Mutations in an antibody Fv directed at a winged helix-turn-helix protein

The binder covered a surface of helices and loops on a winged helix-turn-helix domain-containing protein from Eubacteriales. Charged helical side chains lay beside a loop bearing glutamine, glycine, alanine and proline. All structures and outcomes described here were computed, and none was measured.

Target sequence: MWGIELHTNSEISLARQIFLSLRKRILTGEILPGEPLPSTRELAKGLGTSRNTVCDAYDMLLTEGFIISRQGAPSRVAEGLHMIPGSTGSTQNTEKPSP

Starting Fv: VH: QVQLVQSGAEVKKPGASVKVSCKASGYTFTDYDISWVRQAPGQGLEWMGVIYTGGDTDYAQKLQGRVTMTTDTSTSTAYMELRSLRSDDTAVYYCARADDFGDDVWGQGTTVTVSS VL: DIQMTQSPSSLSASVGDRVTITCRASEDIVDFLSWYQQKPGKAPKLLIYAASSLQTGVPSRFSGSGSGTDFTLTISSLQPEDFATYYCQQDEYKATFGQGTKLEIK

This is the structural model for those sequences.
């Protein structure tokens, strides 16, 4: 699927593990701007987790500005990430990439 | 315009197989999952399964072992094959474009009649 | 398998009425529920996704509510073109449809 490994005995929630893994792949360019993410159903099946867990991770990515989502289309890596000067990708939950 | 166009009606005998095609146009085929739904005469909708963009599938439990869903990305076409047909497989078969926001585009339906 | 039970199975109402259709899941499906409208001889049409989100192009008289196991589709002022059968569908895990609710206009 995306090479995401989940650890059920971790202090970090499954949703946050998915979020951190996908964020890392976005920031390293492994998932390019404009590239679609799998449906939450597909990723949940591939990871052996609930659809709601994947949805929570996608919501974190959306809130942090790493993906965009619109009705009737797959979620995609945000287009402006490579064009946002001064964005570091360092990871306090309160910091977001700027447009 | 976004559309899904299905293959024509089929008449089959019990024990045979049927393969219904669903050709997509007007959108990037590999961006969306394809679900298959059937409806027996006078009955409700029955989910059959989904084929994901990555090629994996989920099938309804009652159809597991009899159904195969595939895609051909070079022709933007999804296929559903149902084997070992029985008379209660008589139905209209629909394909639909699926994502996290429901099945928003549907094919016109393919009538499959299974009779001796 | 997650079973979806709709009620009522049919109902008659007049133009202008408020109509409510309910759907109950056999287990918690969070908000992974859609509502579809189907007219005779036609493919289903998506009305509501994620329990309460209105699909583009669907009139605002349609609304959805609920979470967990109990969900409701409401038509606030019934129109003649709303004569149809309505289905709920969960897609939390291996989608399943409700049995349908046939809405007849008096």
């Amino acid at each position: 699927m995306w090479g995401i490994e989940l650890h059920t005995n971790s202090e970090i929630s499954l949703a946050r593990q998915i979020f951190l893994s996908l964020r890392k792949r976005i920031l390293t360019g492994e998932i390019l701007p404009g590239e679609p993410l799998p449906s939450t159903r597909e990723l949940a099946k591939g990871l052996g987790t609930s659809r709601n867990t994947v949805c929570d991770a996608y919501d974190m990515l959306l809130t942090e500005g790493f993906i965009i989502s619109r009705q009737g289309a797959p979620s995609r890596v945000a287009e402006g990430l490579h064009m946002i000067p001064g964005s570091t990708g360092s990871t306090q939950n309160t910091e977001k990439p700027s447009p | 315009q976004v559309q899904l166009v299905q293959s024509g009606a089929e008449v089959k005998k019990p024990g045979a197989s049927v393969k219904v095609s669903c050709k997509a146009s007007g959108y990037t085929f590999t961006d969306y999952d394809i679900s298959w739904v059937r409806q027996a005469p006078g009955q409700g909708l029955e989910w059959m399964g989904v084929i994901y963009t990555g090629g994996d599938t989920d099938y309804a439990q009652k159809l597991q072992g009899r159904v195969t869903m595939t895609t051909d990305t070079s022709t933007s076409t999804a296929y559903m094959e149902l084997r070992s047909l029985r008379s209660d497989d008589t139905a209209v078969y629909y394909c639909a474009r699926a994502d996290d926001f429901g099945d928003d585009v549907w094919g016109q339906g393919t009538t499959v009649t299974v009779s001796s | 398998d997650i079973q979806m039970t709709q009620s009522p199975s049919s109902l008659s109402a007049s133009v202008g009425d408020r109509v409510t259709i309910t759907c109950r899941a056999s287990e918690d499906i969070v908000d992974f529920l859609s509502w579809y409208q189907q007219k005779p001889g036609k493919a289903p049409k998506l009305l509501i996704y994620a329990a309460s989100s209105l699909q583009t192009g669907v009139p605002s008289r349609f609304s959805g509510s609920g979470s967990g196991t109990d969900f409701t589709l409401t038509i606030s002022s019934l129109q003649p073109e709303d004569f149809a059968t309505y289905y709920c569908q969960q897609d939390e895990y291996k989608a399943t449809f409700g049995q349908g609710t046939k809405l007849e206009i008096k």

Numbering ran sequentially along each chain. Binder residues are marked heavy-chain or light-chain, and unmarked residues belong to the target. Each trial was compared with the template, the best design up to that point.

Trial 1 combined heavy-chain T57S with light-chain Y49H and T56A, and predicted binding was unchanged. The serine kept its backbone hydrogen bond to K45, and histidine lay against Q71 as tyrosine had. The alanine lost threonine's hydrogen bond to Q71, while heavy-chain D99 gained one to the A73 backbone. The template stayed.

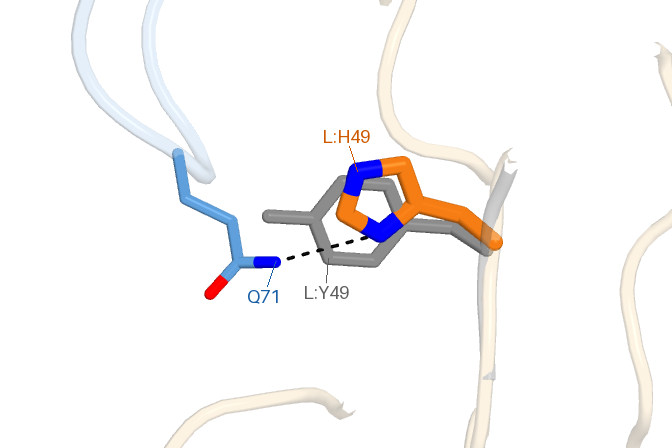
Light-chain Y49H beside Q71, with the old side chain in gray, the new one in orange and the target in blue. Each close-up shows one of several predicted models, with close polar atoms joined by dashes; only those that persist from model to model count as bonds in the text.

In trial 2, heavy-chain Y52D made predicted binding deteriorate sharply. The CDR-H2 tyrosine had rested against R41, E42 and K45, and the mutant could not be placed reliably on the target. Aspartate probably lacked the broad surface needed to cover these long side chains, and may have repelled E42.

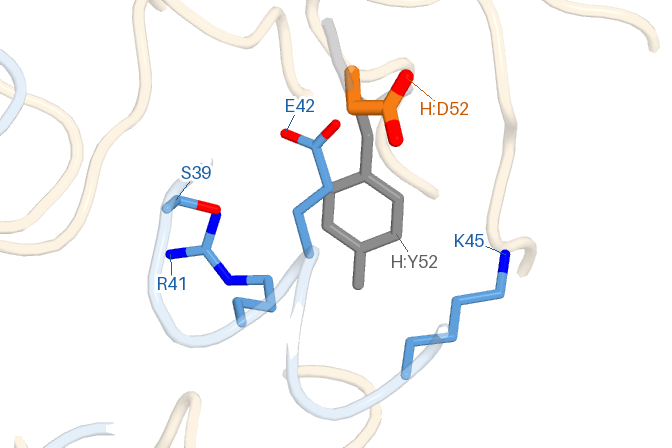
Heavy-chain Y52D with S39, R41, E42 and K45.

With heavy-chain T53H and D56Y and light-chain L54S installed in trial 3, the Fv was predicted to be an inferior binder. Histidine preserved the hydrogen bond to E42, but the tyrosine left K45 for M1 and G46, and the serine lost leucine's backbone bond to Q71. The salt bridge from heavy-chain D33 to R41 and the bond from heavy-chain T57 to K45 also disappeared. No single mutation could be blamed.

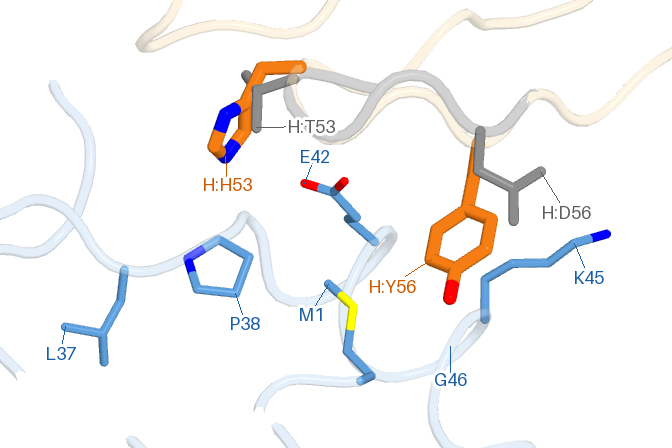
Heavy-chain T53H and D56Y with M1, L37, P38, E42, K45 and G46.

Trial 4 evaluated heavy-chain Y32I, G54S and D58W, and the resulting binder was modelled as about as tight as the template. Isoleucine touched only G72, whereas tyrosine had spanned G72 to P74, and serine hydrogen-bonded to E42 in place of glycine's backbone. Tryptophan stayed against K45 without aspartate's salt bridge, but heavy-chain D56 formed one instead. Gains and losses may have cancelled, and the template stayed.

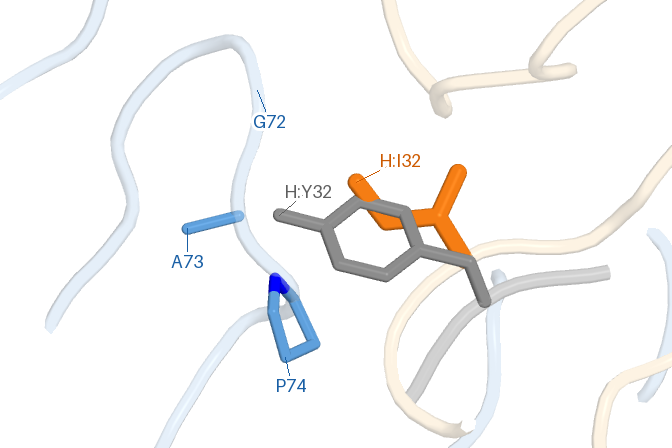
Heavy-chain Y32I with G72, A73 and P74.

Light-chain Y49N, in trial 5, improved predicted affinity. Tyrosine at this framework position had pressed against Q71, which asparagine only grazed. However, light-chain Q55 now lay against Q71, and heavy-chain D99 met G72 and hydrogen-bonded to the A73 backbone. Removing the ring, a feature histidine had retained, perhaps let this target loop settle against neighbouring residues. The mutant became the template.

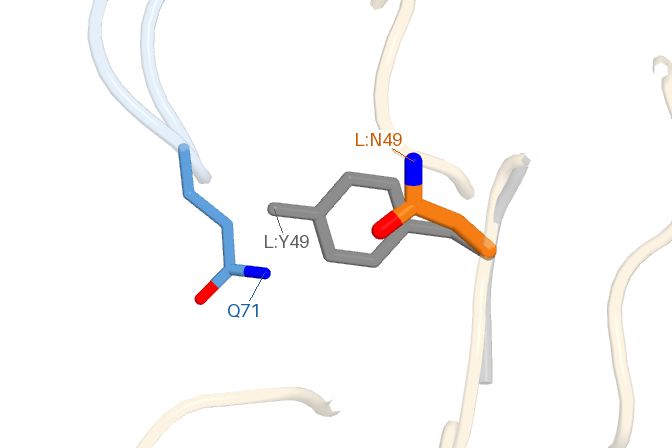
Light-chain Y49N beside Q71.

Trial 6, heavy-chain D99Y, gave a worse predicted binder. Tyrosine in this CDR-H3 position kept the backbone bond to R41 and the contact with G72 but lost the bond to A73. Heavy-chain F101 also parted from R70 and Q71, suggesting that the larger side chain disturbed the fit of the loop.

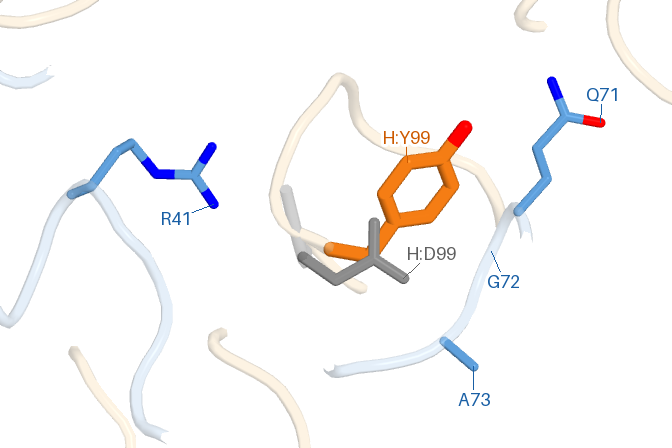
Heavy-chain D99Y with R41, Q71, G72 and A73.

With heavy-chain D31W, G54D and D99S in trial 7, predicted binding improved over the template. In CDR-H1, tryptophan exchanged a salt bridge with R76 for packing against P36, P74 and R76, surfaces well suited to a flat ring. The new aspartate kept the backbone bond to E42 and lay against it despite their like charges. Serine retained the backbone bond to R41 but released G72 and A73, while heavy-chain F101 reached G72 and heavy-chain D56 formed a salt bridge with K45. The trial did not separate the mutations, and all three entered the template.

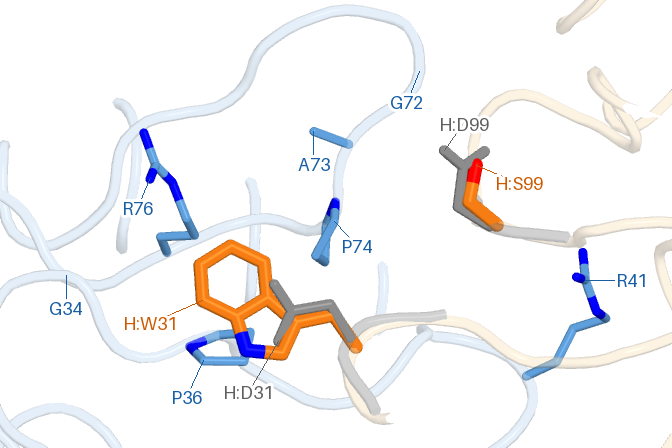
Heavy-chain D31W and D99S with G34, P36, R41, G72, A73, P74 and R76.

With heavy-chain D100G installed in trial 8, the Fv proved far inferior in the prediction. This CDR-H3 aspartate had nestled against S39 and T40, hydrogen-bonded to the backbone and side chain of T40, and formed a salt bridge with R51. Glycine offered only backbone bonds to R41 and R51, and heavy-chain F101 left R70 and Q71. The carboxylate probably both anchored the loop and balanced the arginine's charge.

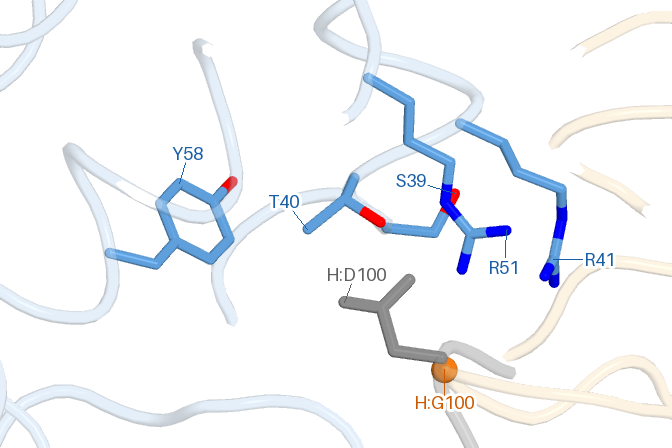
Heavy-chain D100G with S39, T40, R41, R51 and Y58.

Trial 9 evaluated heavy-chain Y32F, and the binder was expected to be about as tight as the template, which was retained. Phenylalanine lost the hydrogen bond to the G72 backbone but still covered G72, A73 and P74, so the hydroxyl appeared dispensable.

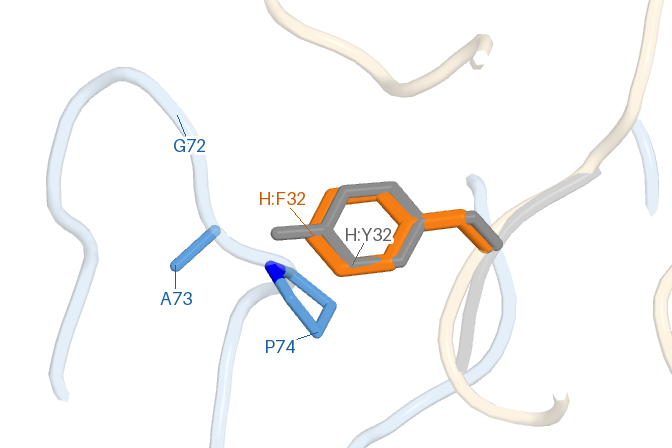
Heavy-chain Y32F with G72, A73 and P74.

Heavy-chain W31M, in trial 10, weakened predicted affinity. Methionine touched P36, P74 and R76 just as tryptophan had, so the contacts alone did not explain the result. A broad, rigid ring may have covered the prolines and arginine more fully than a flexible chain.

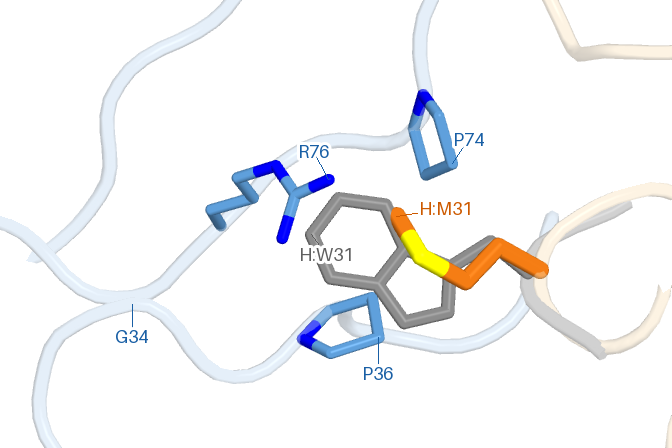
Heavy-chain W31M with G34, P36, P74 and R76.

Trial 11, heavy-chain F101Y, brought no appreciable change in predicted binding. Both rings lay along the target loop from R70 to A73, and the added hydroxyl found no hydrogen-bonding partner on the target. Phenylalanine was kept.

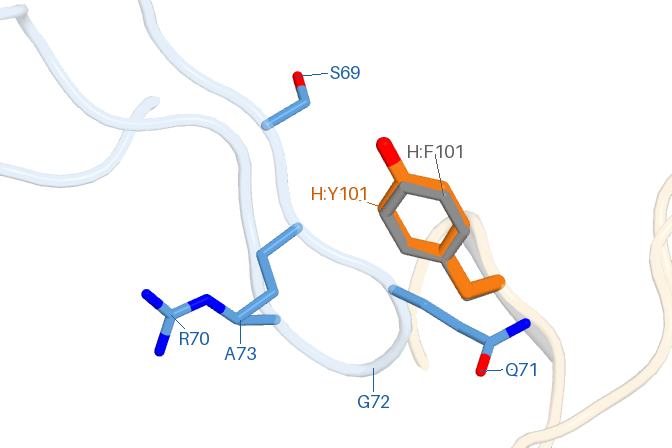
Heavy-chain F101Y with S69, R70, Q71, G72 and A73.

With light-chain T56L in trial 12, predicted binding held steady. Leucine in this CDR-L2 position kept the backbone bond to Q71 but lost the side-chain bond, which apparently contributed little, consistent with the alanine in trial 1. Light-chain D91 also lost its salt bridge with R41. The template stayed.

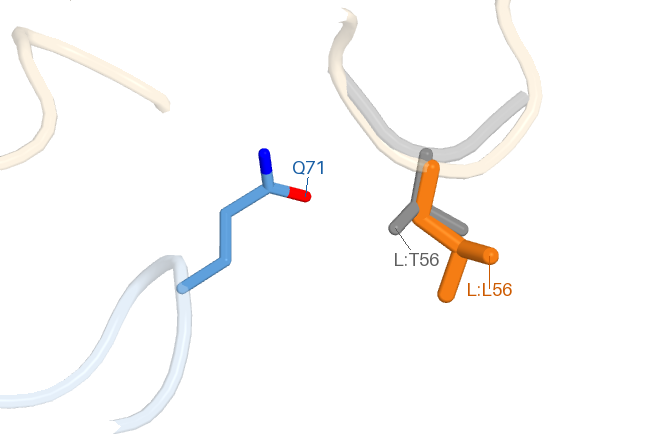
Light-chain T56L beside Q71.

With heavy-chain D58Y installed in trial 13, the model indicated an inferior binder. Tyrosine still touched K45 but could not form aspartate's salt bridge, and new contacts from light-chain Y93 to T49 and S50 did not compensate. Lost charge pairing was a plausible cause. Tryptophan had been tolerated here in trial 4, but alongside other mutations and a newly formed bridge from heavy-chain D56.

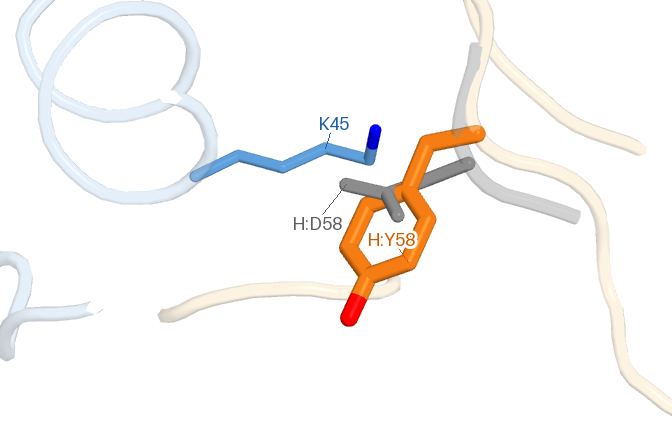
Heavy-chain D58Y beside K45.

Trial 14 evaluated heavy-chain S99A, and the resulting binder was predicted to be looser than the template. Alanine kept the backbone bond to R41 and added contact with G72, but heavy-chain F101 lost R70, Q71 and G72. Tyrosine at this position had caused a similar retreat, suggesting that a small polar residue helped hold CDR-H3 in shape.

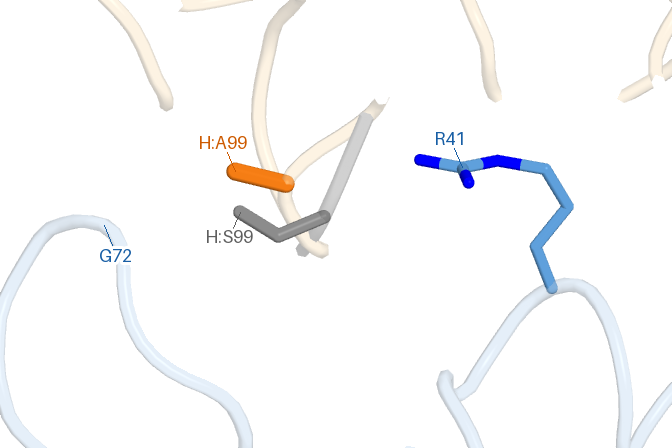
Heavy-chain S99A with R41 and G72.

Heavy-chain D33Y and Y52N with light-chain D91N, in trial 15, greatly weakened predicted affinity. No dependable bound arrangement emerged. The replaced residues had supplied, respectively, a hydrogen bond to S39, aromatic cover for R41 and E42, and salt bridges with R41 and R51. Losing the tyrosine might have sufficed, given trial 2, but the effects were not separable.

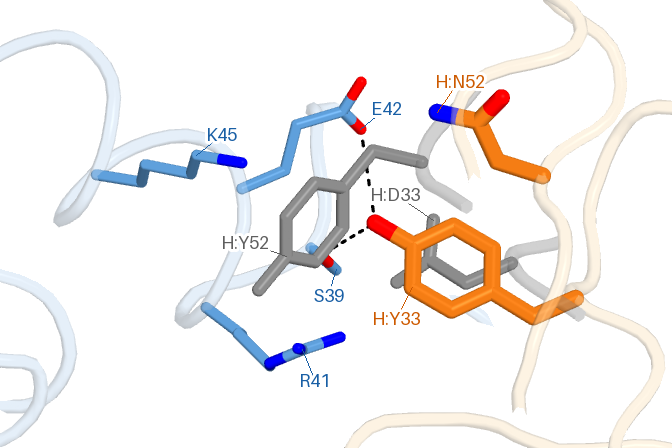
Heavy-chain D33Y and Y52N with S39, R41, E42 and K45.

Trial 16, heavy-chain D54E, left predicted binding essentially unchanged. Glutamate preserved the packing and backbone bond with E42 and eased the close approach of like charges, so that repulsion seemed to have cost little. Aspartate was kept.

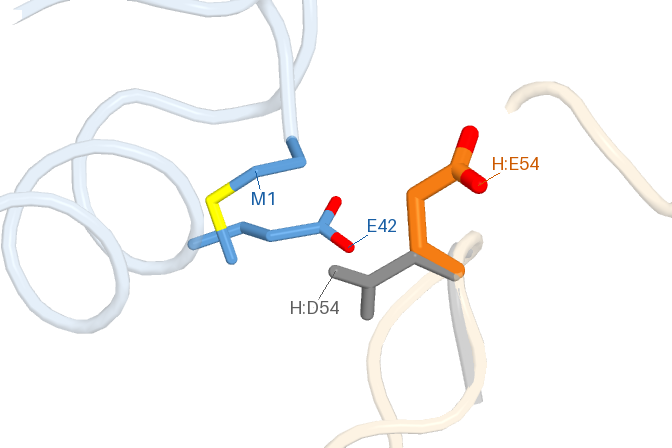
Heavy-chain D54E with M1 and E42.

With heavy-chain D54S and light-chain F32M and D91R in trial 17, predicted binding deteriorated sharply. Serine hydrogen-bonded to E42, and methionine touched R51, N52 and C55 as phenylalanine had. In CDR-L3, arginine replaced the salt bridges to R41 and R51 with a positive charge close to both, while heavy-chain D58 lost its bridge to K45. The charge reversal was the likeliest cause, although it was not tested alone.

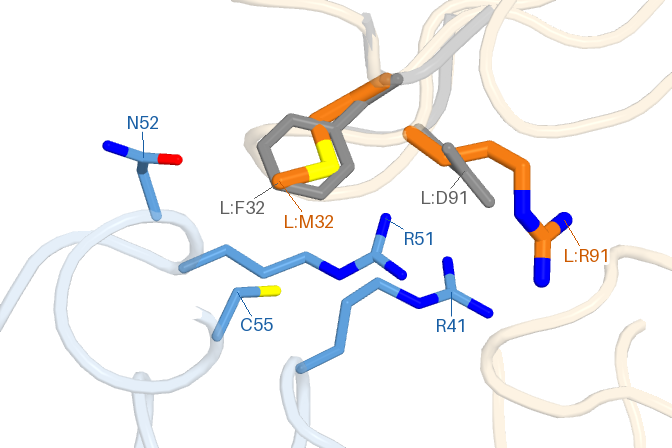
Light-chain F32M and D91R with R41, R51, N52 and C55.

With heavy-chain Y52K and F101E and light-chain V30H installed in trial 18, the Fv was predicted to be a far inferior binder. Its position on the target was too uncertain to assign contacts. Previously, tyrosine had covered R41 and E42, phenylalanine had lined R70 to A73, and valine had touched N52. Exchanging both rings for charged side chains probably removed important packing.

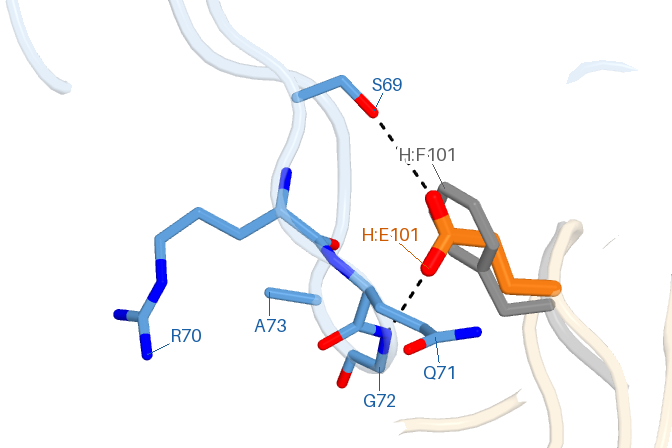
Heavy-chain F101E with S69, R70, Q71, G72 and A73.

The best design overall was the template from trial 7, carrying light-chain Y49N and heavy-chain D31W, G54D and D99S. It was predicted to bind far better than the starting Fv, with a confidently modelled interface.

Final Fv: VH: QVQLVQSGAEVKKPGASVKVSCKASGYTFTWYDISWVRQAPGQGLEWMGVIYTDGDTDYAQKLQGRVTMTTDTSTSTAYMELRSLRSDDTAVYYCARASDFGDDVWGQGTTVTVSS VL: DIQMTQSPSSLSASVGDRVTITCRASEDIVDFLSWYQQKPGKAPKLLINAASSLQTGVPSRFSGSGSGTDFTLTISSLQPEDFATYYCQQDEYKATFGQGTKLEIK

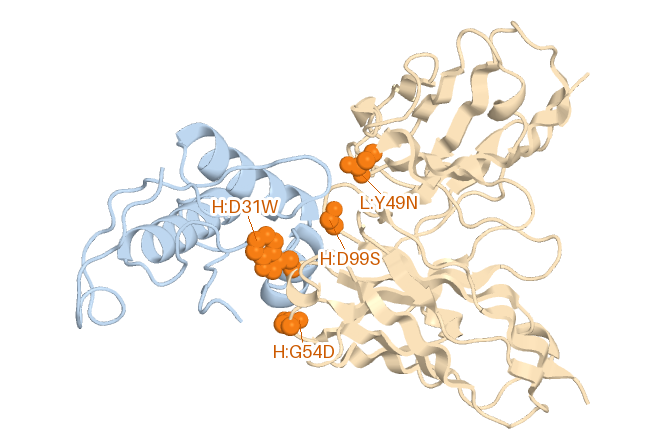
The whole final complex, with the target in pale blue, the binder in pale orange and side chains that differ from the start as orange spheres.

The predictions favored acidic side chains facing the target's basic helical residues: heavy-chain D100 at T40 and R51, heavy-chain D58 at K45 and, on evidence from combined mutations, light-chain D91 at R41 and R51. They favored rings for packing, with heavy-chain Y52 over R41 and E42, heavy-chain W31 over P36, P74 and R76, and either phenylalanine or tyrosine at heavy-chain 101 along R70 to A73. Smaller polar residues were preferred at light-chain 49 (asparagine) and heavy-chain 99 (serine), while heavy-chain 32 and 54 and light-chain 56 tolerated some variation. The changes to avoid, according to the models, were removing the ring at heavy-chain 52 or the carboxylate at heavy-chain 100, placing tyrosine or alanine at heavy-chain 99 and, probably, bringing positive charge close to R41 and R51.